Shaping a nanobody against a ferric uptake regulator family protein

An exposed strand poses a double chemical problem for a binder: its backbone offers hydrogen bonds only in fixed directions, while its side chains mix charge with hydrocarbon. The site considered here, on a ferric uptake regulator family protein from Mucilaginibacter, set such a strand beside helices and loops. All structures and effects described below are computed predictions, untested by experiment.

Target sequence: MRDLINEIKLRPISQVILKYLMDHREPVDAETIWLDVKANGATFSIGSIYGHLKRMEDAGIIVKVPKTDRKALYQYISSNA

Starting nanobody: EVQLLESGGGEVQPGGSLRLSCAASGFTVSISLMSWYRQAPGKQREWVSIINDDGNLLYAESVKGRFTISRDNAKNTLYLQMSSLRAEDTAVYYCARHEVFYDDDGDIVLRIYWGQGTLVTVKP

The two are predicted to dock like this:
């Protein structure tokens, strides 16, 4: 994958999730993201959140920060919104 | 034209050290969102370390305490200092630059520029 440029245009739900993570700078687990985004009017299943997070992680804009417990935490990689 | 050129890979014994370099051109490293990734044989590429645009440092748990990301503004170069190397650190290491921008429709676009990679082999 030499000198490769990867681009991804985020789907609307993914943008909502990313905006949440930009505003919520501390690492946070997927269920908390889903609950908070849903409480603000977005509709999507808890099962689909992992697909959105995986796509953003693969694109390098969020990172999975493991904890010693059973939950992965997710964090936006830039301090800019 | 954005270019990233990694160097410094090689063979090393367990417990050894290496420093990887990523010489950048076409943009300014000191104000950019930069990272190191690695891909071990048969595995997906995984995040290793990030230095974000405000200078905060992030590390994957598997390398925390052993690897240090840094940059040299005068040389426009990103570094990864690796120490206490283990067999599981064997991988091709990639330098990356991340961009987040809005297109004409206002949608968020994520772009990553990758280098060619440099191989690190930790021998038993």
């Amino acid at each position: 994958m030499r000198d490769l440029i990867n681009e991804i245009k985020l789907r609307p739900i993914s943008q909502v999730i990313l905006k949440y993570l930009m505003d919520h700078r501390e690492p946070v687990d997927a269920e908390t993201i889903w609950l908070d985004v849903k409480a603000n009017g977005a509709t999507f299943s808890i099962g689909s959140i992992y697909g959105h997070l995986k796509r953003m992680e693969d694109a390098g804009i969020i990172v999975k920060v493991p904890k010693t417990d059973r939950k992965a935490l997710y964090q936006y990689i830039s301090s800019n919104a | 034209e954005v270019q990233l050129l990694e160097s410094g890979g090689g063979e090393v014994q367990p417990g050894g050290s290496l420093r990887l370099s990523c010489a950048a051109s076409g943009f300014t490293v000191s104000i950019s969102l930069m990272s190191w990734y690695r891909q071990a044989p048969g595995k997906q590429r995984e995040w290793v370390s990030i230095i974000n645009d405000d200078g905060n440092l992030l590390y994957a748990e598997s390398v925390k305490g052993r690897f240090t990301i840094s940059r040299d503004n005068a040389k426009n170069t990103l570094y990864l200092q690796m120490s206490s190397l283990r067999a599981e650190d064997t991988a091709v290491y990639y330098c990356a630059r991340h961009e987040v921008f809005y297109d004409d429709d206002g949608d968020i676009v994520l772009r990553i520029y990758w280098g060619q990679g440099t191989l690190v082999t930790v021998k038993p």

Residues are numbered sequentially along each chain, without an antibody numbering scheme. At the start, the nanobody's third binding loop, CDR3, and the framework just after it paired with the backbone of target L4, N6, I8 and L10. CDR1 and CDR2 met the target loop around I77. Each candidate was made from, and compared with, the best design up to that point, called the working design.

The first candidate carried L110I in CDR3, where leucine paired with the backbone of target I8 and rested against target L10 and I61. It was predicted to bind more tightly and became the working design. Isoleucine preserved those contacts and also reached target A59, suggesting that its branched shape better fitted this nonpolar patch.

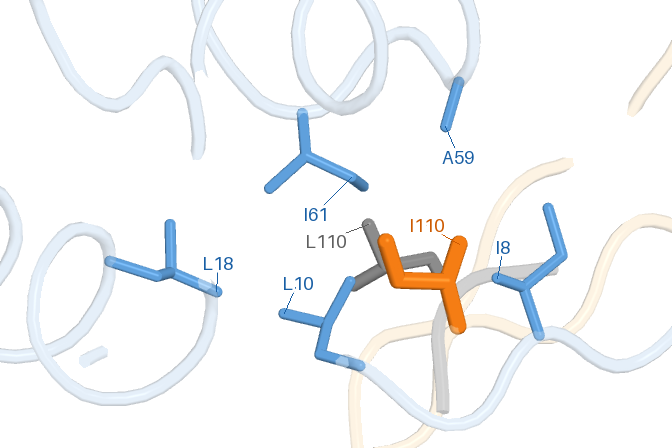
L110I among target I8, L10, A59 and I61, with the old side chain gray, the new one orange and target residues blue. Only one of the repeated predictions is pictured each time, with dashes for its possible hydrogen bonds; the text goes by what most predictions agree on, which may be fewer bonds.

The change H98F replaced a CDR3 histidine that hydrogen-bonded to the backbone of target A59. The candidate was predicted to bind more weakly. Phenylalanine lay against target G60, I61 and I77, but the hydrogen bond disappeared, and binder V100 and I110 lost contact with target I61 and A59, respectively. The larger ring may have crowded its neighbors.

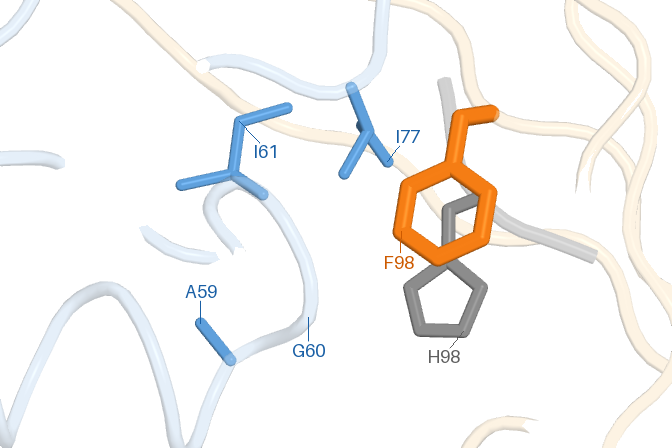
H98F beside target A59, G60, I61 and I77.

H98T exchanged the same histidine, with its bond to target A59, for threonine. This version was predicted to bind more tightly, and the change was kept. Threonine only grazed target A59 and I61, so new contacts did not explain the gain. Taken with the phenylalanine result, it suggested that a small side chain suited this space.

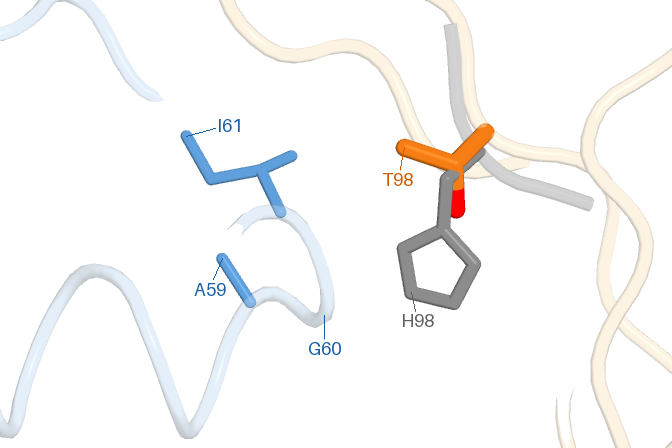
H98T beside target A59, G60 and I61.

The next candidate combined D53K in CDR2 with I112V in CDR3. The aspartate lightly touched target S78 and S79, while the isoleucine paired with the backbone of target N6. Together the changes gave a nanobody predicted to bind more weakly. Lysine reached target N80, and valine retained the backbone bond. Either the reversed charge or the smaller hydrocarbon could have been responsible.

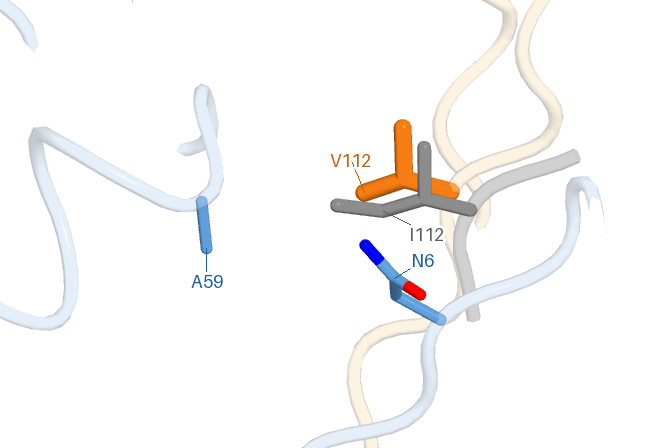
I112V near target N6 and A59.

L33N in CDR1 was paired with I108H in CDR3. The leucine rested on target I77; the isoleucine contacted target L10, Q15, L18 and K19, and its backbone bonded to target L10 and Q15. Weaker binding was predicted. Asparagine added a hydrogen bond to target S78, and histidine added one to target Q15 and reached target M22, but both packing and backbone pairing with target L10 were lost at position 108. That loss may have outweighed the new bonds, although the two changes were not separated.

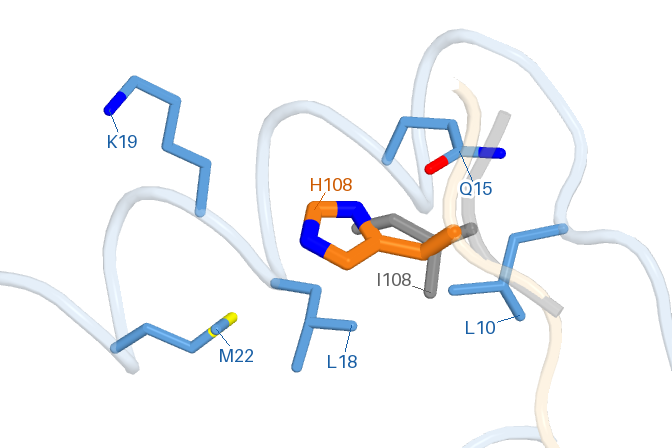
I108H among target L10, Q15, L18, K19 and M22.

D53L altered only the CDR2 aspartate that brushed target S78 and S79. The resulting nanobody was predicted to bind more weakly. Leucine scarcely reached target S78, and binder L58 lost its contact with target I77. A hydrocarbon side chain was probably a poor partner for the target's serines, whose hydroxyl groups can hydrogen-bond to aspartate.

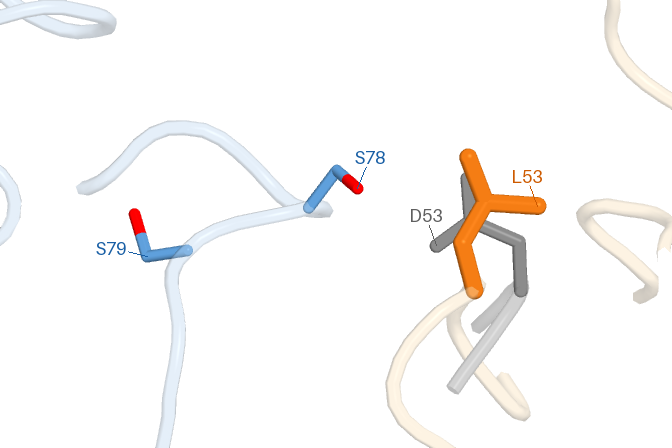
D53L near target S78 and S79.

In CDR3, G106P replaced a glycine that made only glancing contact with target Q15. Predicted binding weakened, although proline touched the same residue just as lightly. The contacts offered no explanation; possibly the loop needed a backbone shape that glycine allows and the proline ring restricts.

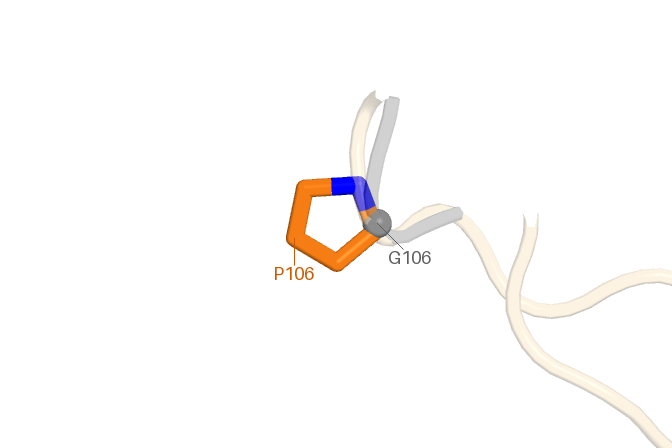
G106P, with no target residue close enough to be drawn.

One position along, D107P removed an aspartate that formed a salt bridge with target K9 and a hydrogen bond with target Q15. This candidate was predicted to bind more weakly. Proline made little contact with either partner, and binder D103 also lost its bridge to target K9. The missing polar bonds were the likely cost, perhaps with added strain in the loop.

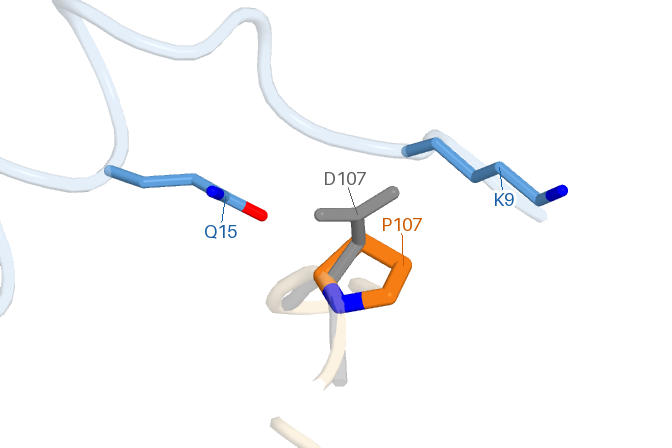
D107P beside target K9 and Q15.

D105P and R111L changed two charged CDR3 residues at once. The aspartate formed a salt bridge with target K9, and the arginine formed one with target E7 while also lying against target I5. The double variant was predicted to bind more weakly. Proline found no lasting partner, leucine merely rested against target E7, and binder D107 lost its bridge to target K9. Reduced charge pairing was a plausible cause, though neither change could be blamed alone.

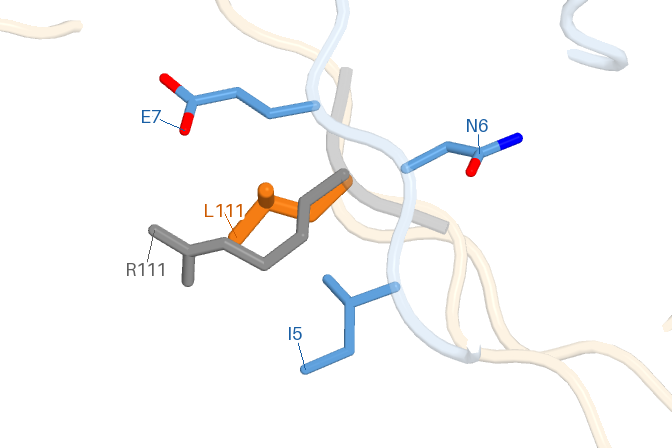
R111L beside target I5, N6 and E7.

D54E lengthened a CDR2 side chain that hydrogen-bonded to target S79. The candidate was predicted to bind about as tightly as the working design, which stayed as it was. Glutamate formed a salt bridge with target R25 instead, apparently trading one polar interaction for another of similar value.

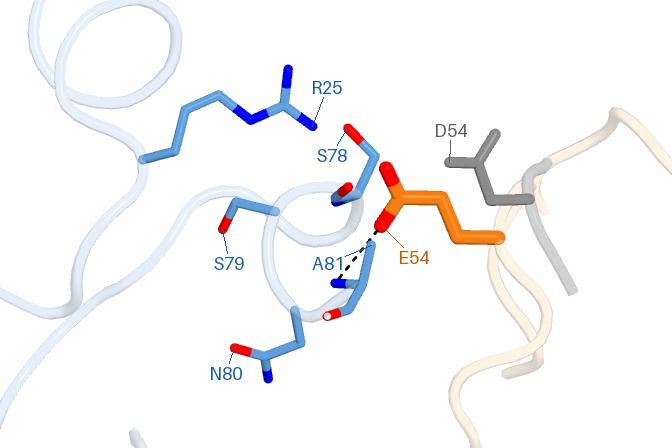
D54E with target R25, S78, S79 and N80.

I112Q placed an amide side chain at the CDR3 position that paired with the backbone of target N6. Predicted binding was essentially unchanged, and isoleucine was retained. Glutamine preserved the pairing and added a hydrogen bond to the backbone of target A59. Because an amide must give up water to form such a bond, the net benefit may have been small. Binder R45 also came near the like charge of target R2.

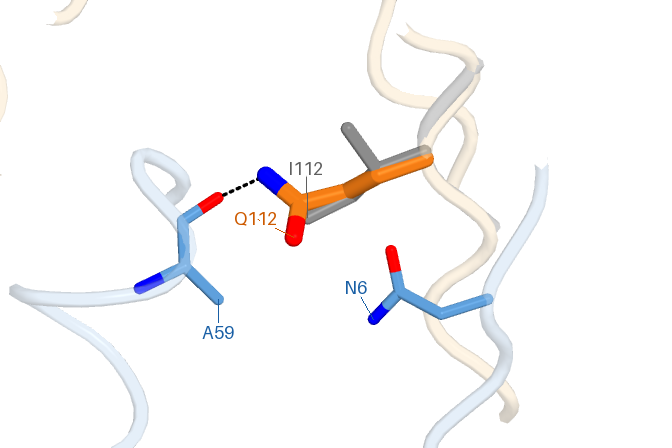
I112Q near target N6 and A59.

Another candidate joined N52S and L58Y in CDR2. The asparagine hydrogen-bonded to the backbone of target I77, and the leucine lay against target V63 and I77. This nanobody was predicted to bind far more tightly, and both changes entered the working design. Serine hardly touched target I77, tyrosine kept the leucine's partners, and binder W47 gained a hydrogen bond to the backbone of target E57. The broad aromatic ring may have covered the nonpolar surface better, but this comparison alone could not assign the credit.

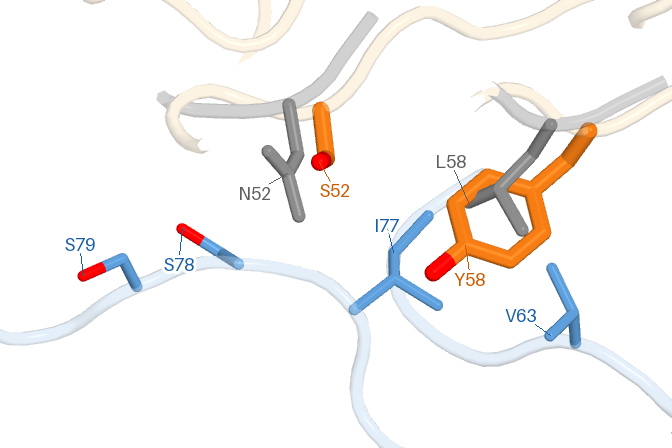
L58Y and N52S with target V63, I77, S78 and S79.

I110D introduced a carboxylate where the CDR3 isoleucine paired with the backbone of target I8 and nestled against target L10 and I61. The candidate was predicted to bind far more weakly. No reliable bound arrangement emerged, so its contacts could not be described. Burying a charge among hydrocarbon side chains is costly, and that was the probable difficulty.

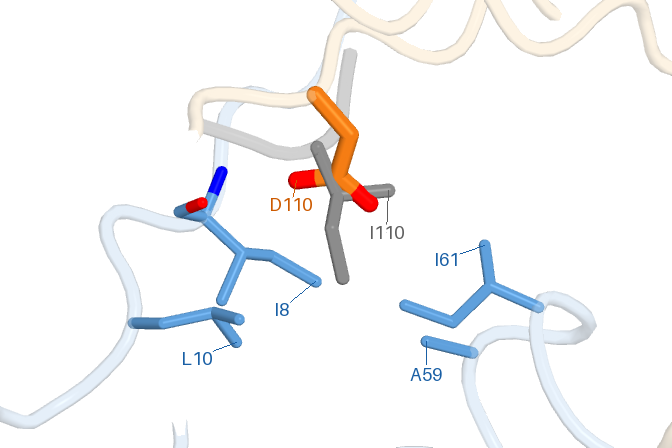
I110D laid onto the earlier design's pose, among target I8, L10, A59 and I61.

S52N restored asparagine in place of the CDR2 serine that skimmed target I77. It made little difference to predicted binding, so serine stayed. Asparagine regained its bond to the backbone of target I77 without evident benefit. Since binder Y58 was present in both versions, this comparison pointed to L58Y as the source of the earlier large gain.

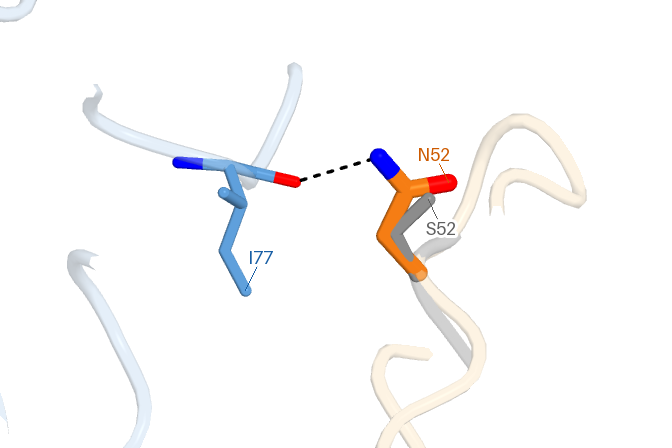
S52N beside target I77.

R111I and I112L altered adjacent CDR3 residues: the arginine that touched target I5 and bridged to target E7, and the isoleucine that paired with target N6. The combination was predicted to bind more weakly. Leucine kept the backbone bond and gained packing against target I8 and A59, but the new isoleucine at 111 made only faint contacts, and binder D107 lost its bonds to target K9 and Q15. Both candidates lacking the arginine had thus fared worse, which suggested a role for its salt bridge without isolating it.

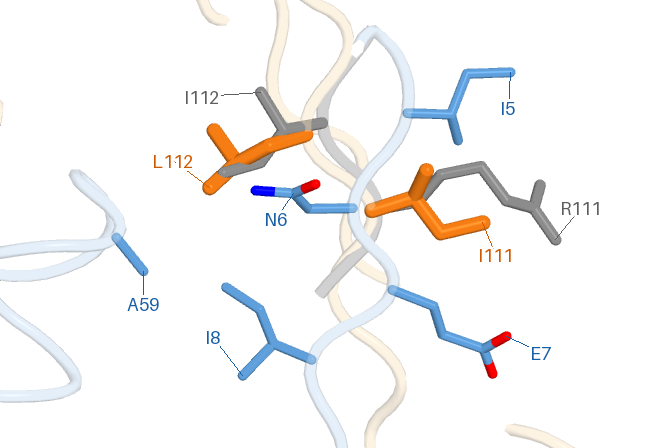
R111I and I112L with target I5, N6, E7, I8 and A59.

D103N neutralized a CDR3 aspartate that formed a salt bridge with target K9. The nanobody was predicted to bind about equally well, and the change was not adopted. Asparagine retained only slight contact with the lysine. The bridge seemed dispensable, perhaps because nearby binder aspartates such as D107 could still balance that charge.

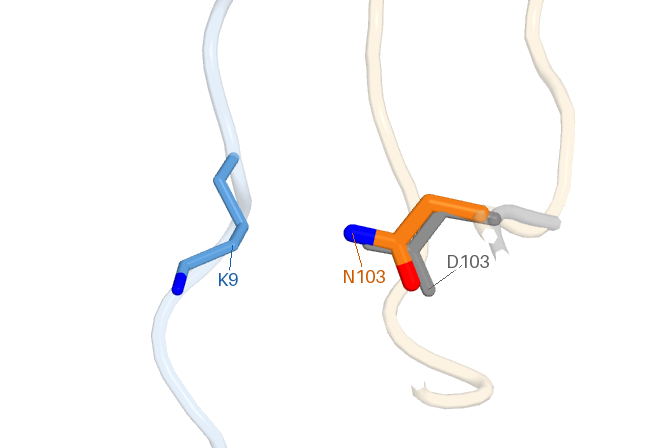
D103N beside target K9.

I108Q replaced the CDR3 isoleucine that sat against target L10, Q15, L18 and K19. The prediction was for weaker binding. Glutamine kept the backbone bonds to target L10 and Q15, but of the packing partners only target Q15 remained. With the pairing intact, the loss most likely came from poorer nonpolar contact, a reading consistent with the earlier histidine candidate.

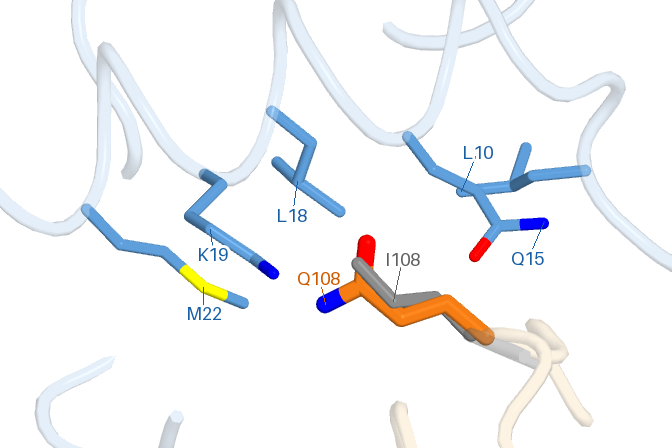
I108Q among target L10, Q15, L18, K19 and M22.

Y113H exchanged the CDR3 tyrosine resting on target I5 for a smaller ring. Predicted binding held about level, and tyrosine remained in the working design. Histidine lay against the same residue, so either ring apparently supplied enough surface.

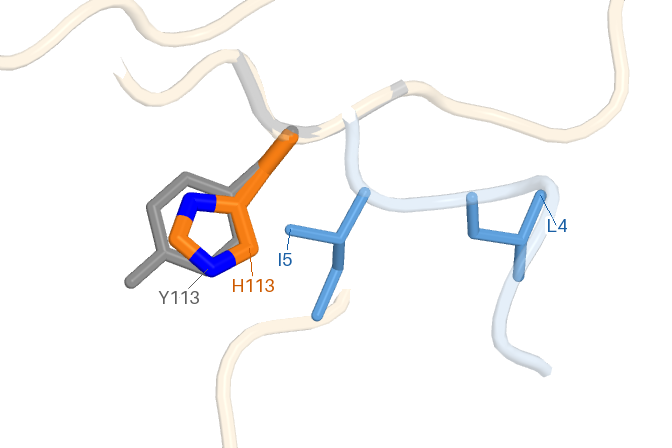
Y113H near target L4 and I5.

I110W was combined with I112L in CDR3. The original isoleucines paired with the backbone of target I8 and N6, respectively, and the first also contacted target L10 and I61. This candidate was predicted to bind far more weakly. The backbone bonds survived and both new side chains touched target I8, but tryptophan reached target Y76 while losing target L10. Binder V100 lost contact with target I61, and binder D107 its bond to target Q15. The bulky ring may have distorted the fit, though a contribution from I112L could not be excluded.

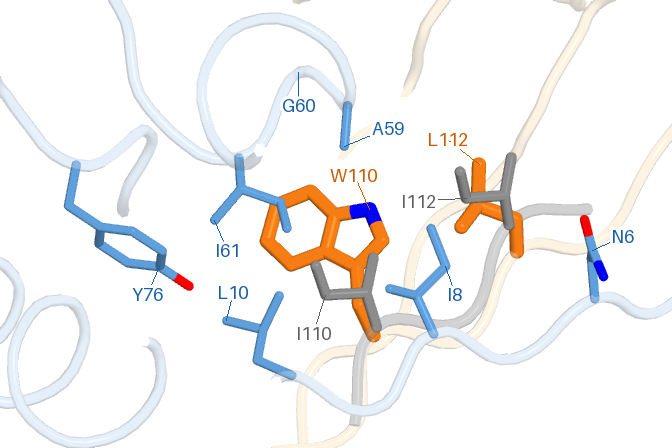
I110W and I112L among target N6, I8, L10, I61 and Y76.

The best design overall carried N52S, L58Y, H98T and L110I. It was predicted to bind far more tightly than the starting nanobody, and its interface was modelled with confidence.

Final nanobody: EVQLLESGGGEVQPGGSLRLSCAASGFTVSISLMSWYRQAPGKQREWVSIISDDGNLYYAESVKGRFTISRDNAKNTLYLQMSSLRAEDTAVYYCARTEVFYDDDGDIVIRIYWGQGTLVTVKP

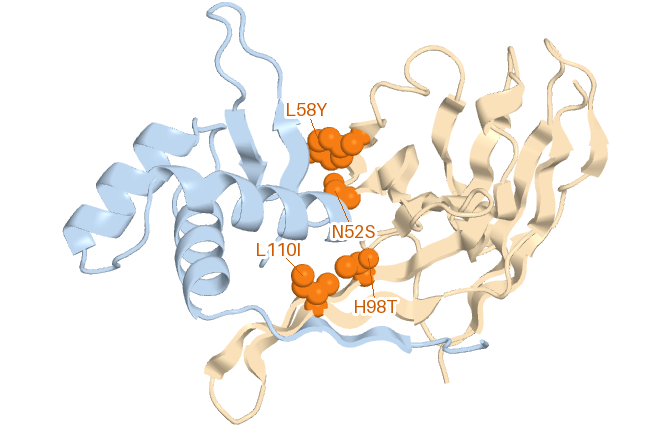
The whole final complex, with the target pale blue, the binder pale orange and side chains that differ from the start as orange spheres.

For this target, the predictions favored a binder whose positions 108, 110, 112 and 114 paired with the backbone from target L10 to L4. Along that stretch they favored isoleucine at binder 108 and 110, covering the nonpolar surface around target L10, L18 and I61. Elsewhere they preferred tyrosine at binder 58 over target V63 and I77, a small threonine at binder 98, and aspartate at binder 53 beside the target's serines. Charge was best matched by aspartate at binder 107 facing target K9 and, less certainly, arginine at binder 111 facing target E7.

Binder positions 52, 54, 103, 112 and 113 each tolerated an alternative, and an added hydrogen bond did not by itself improve predicted binding. The predictions argued against charge at binder 110 above all, and probably against great bulk there. They also disfavored a polar side chain at binder 108, a large ring at 98, leucine at 53, and proline at 106 or 107.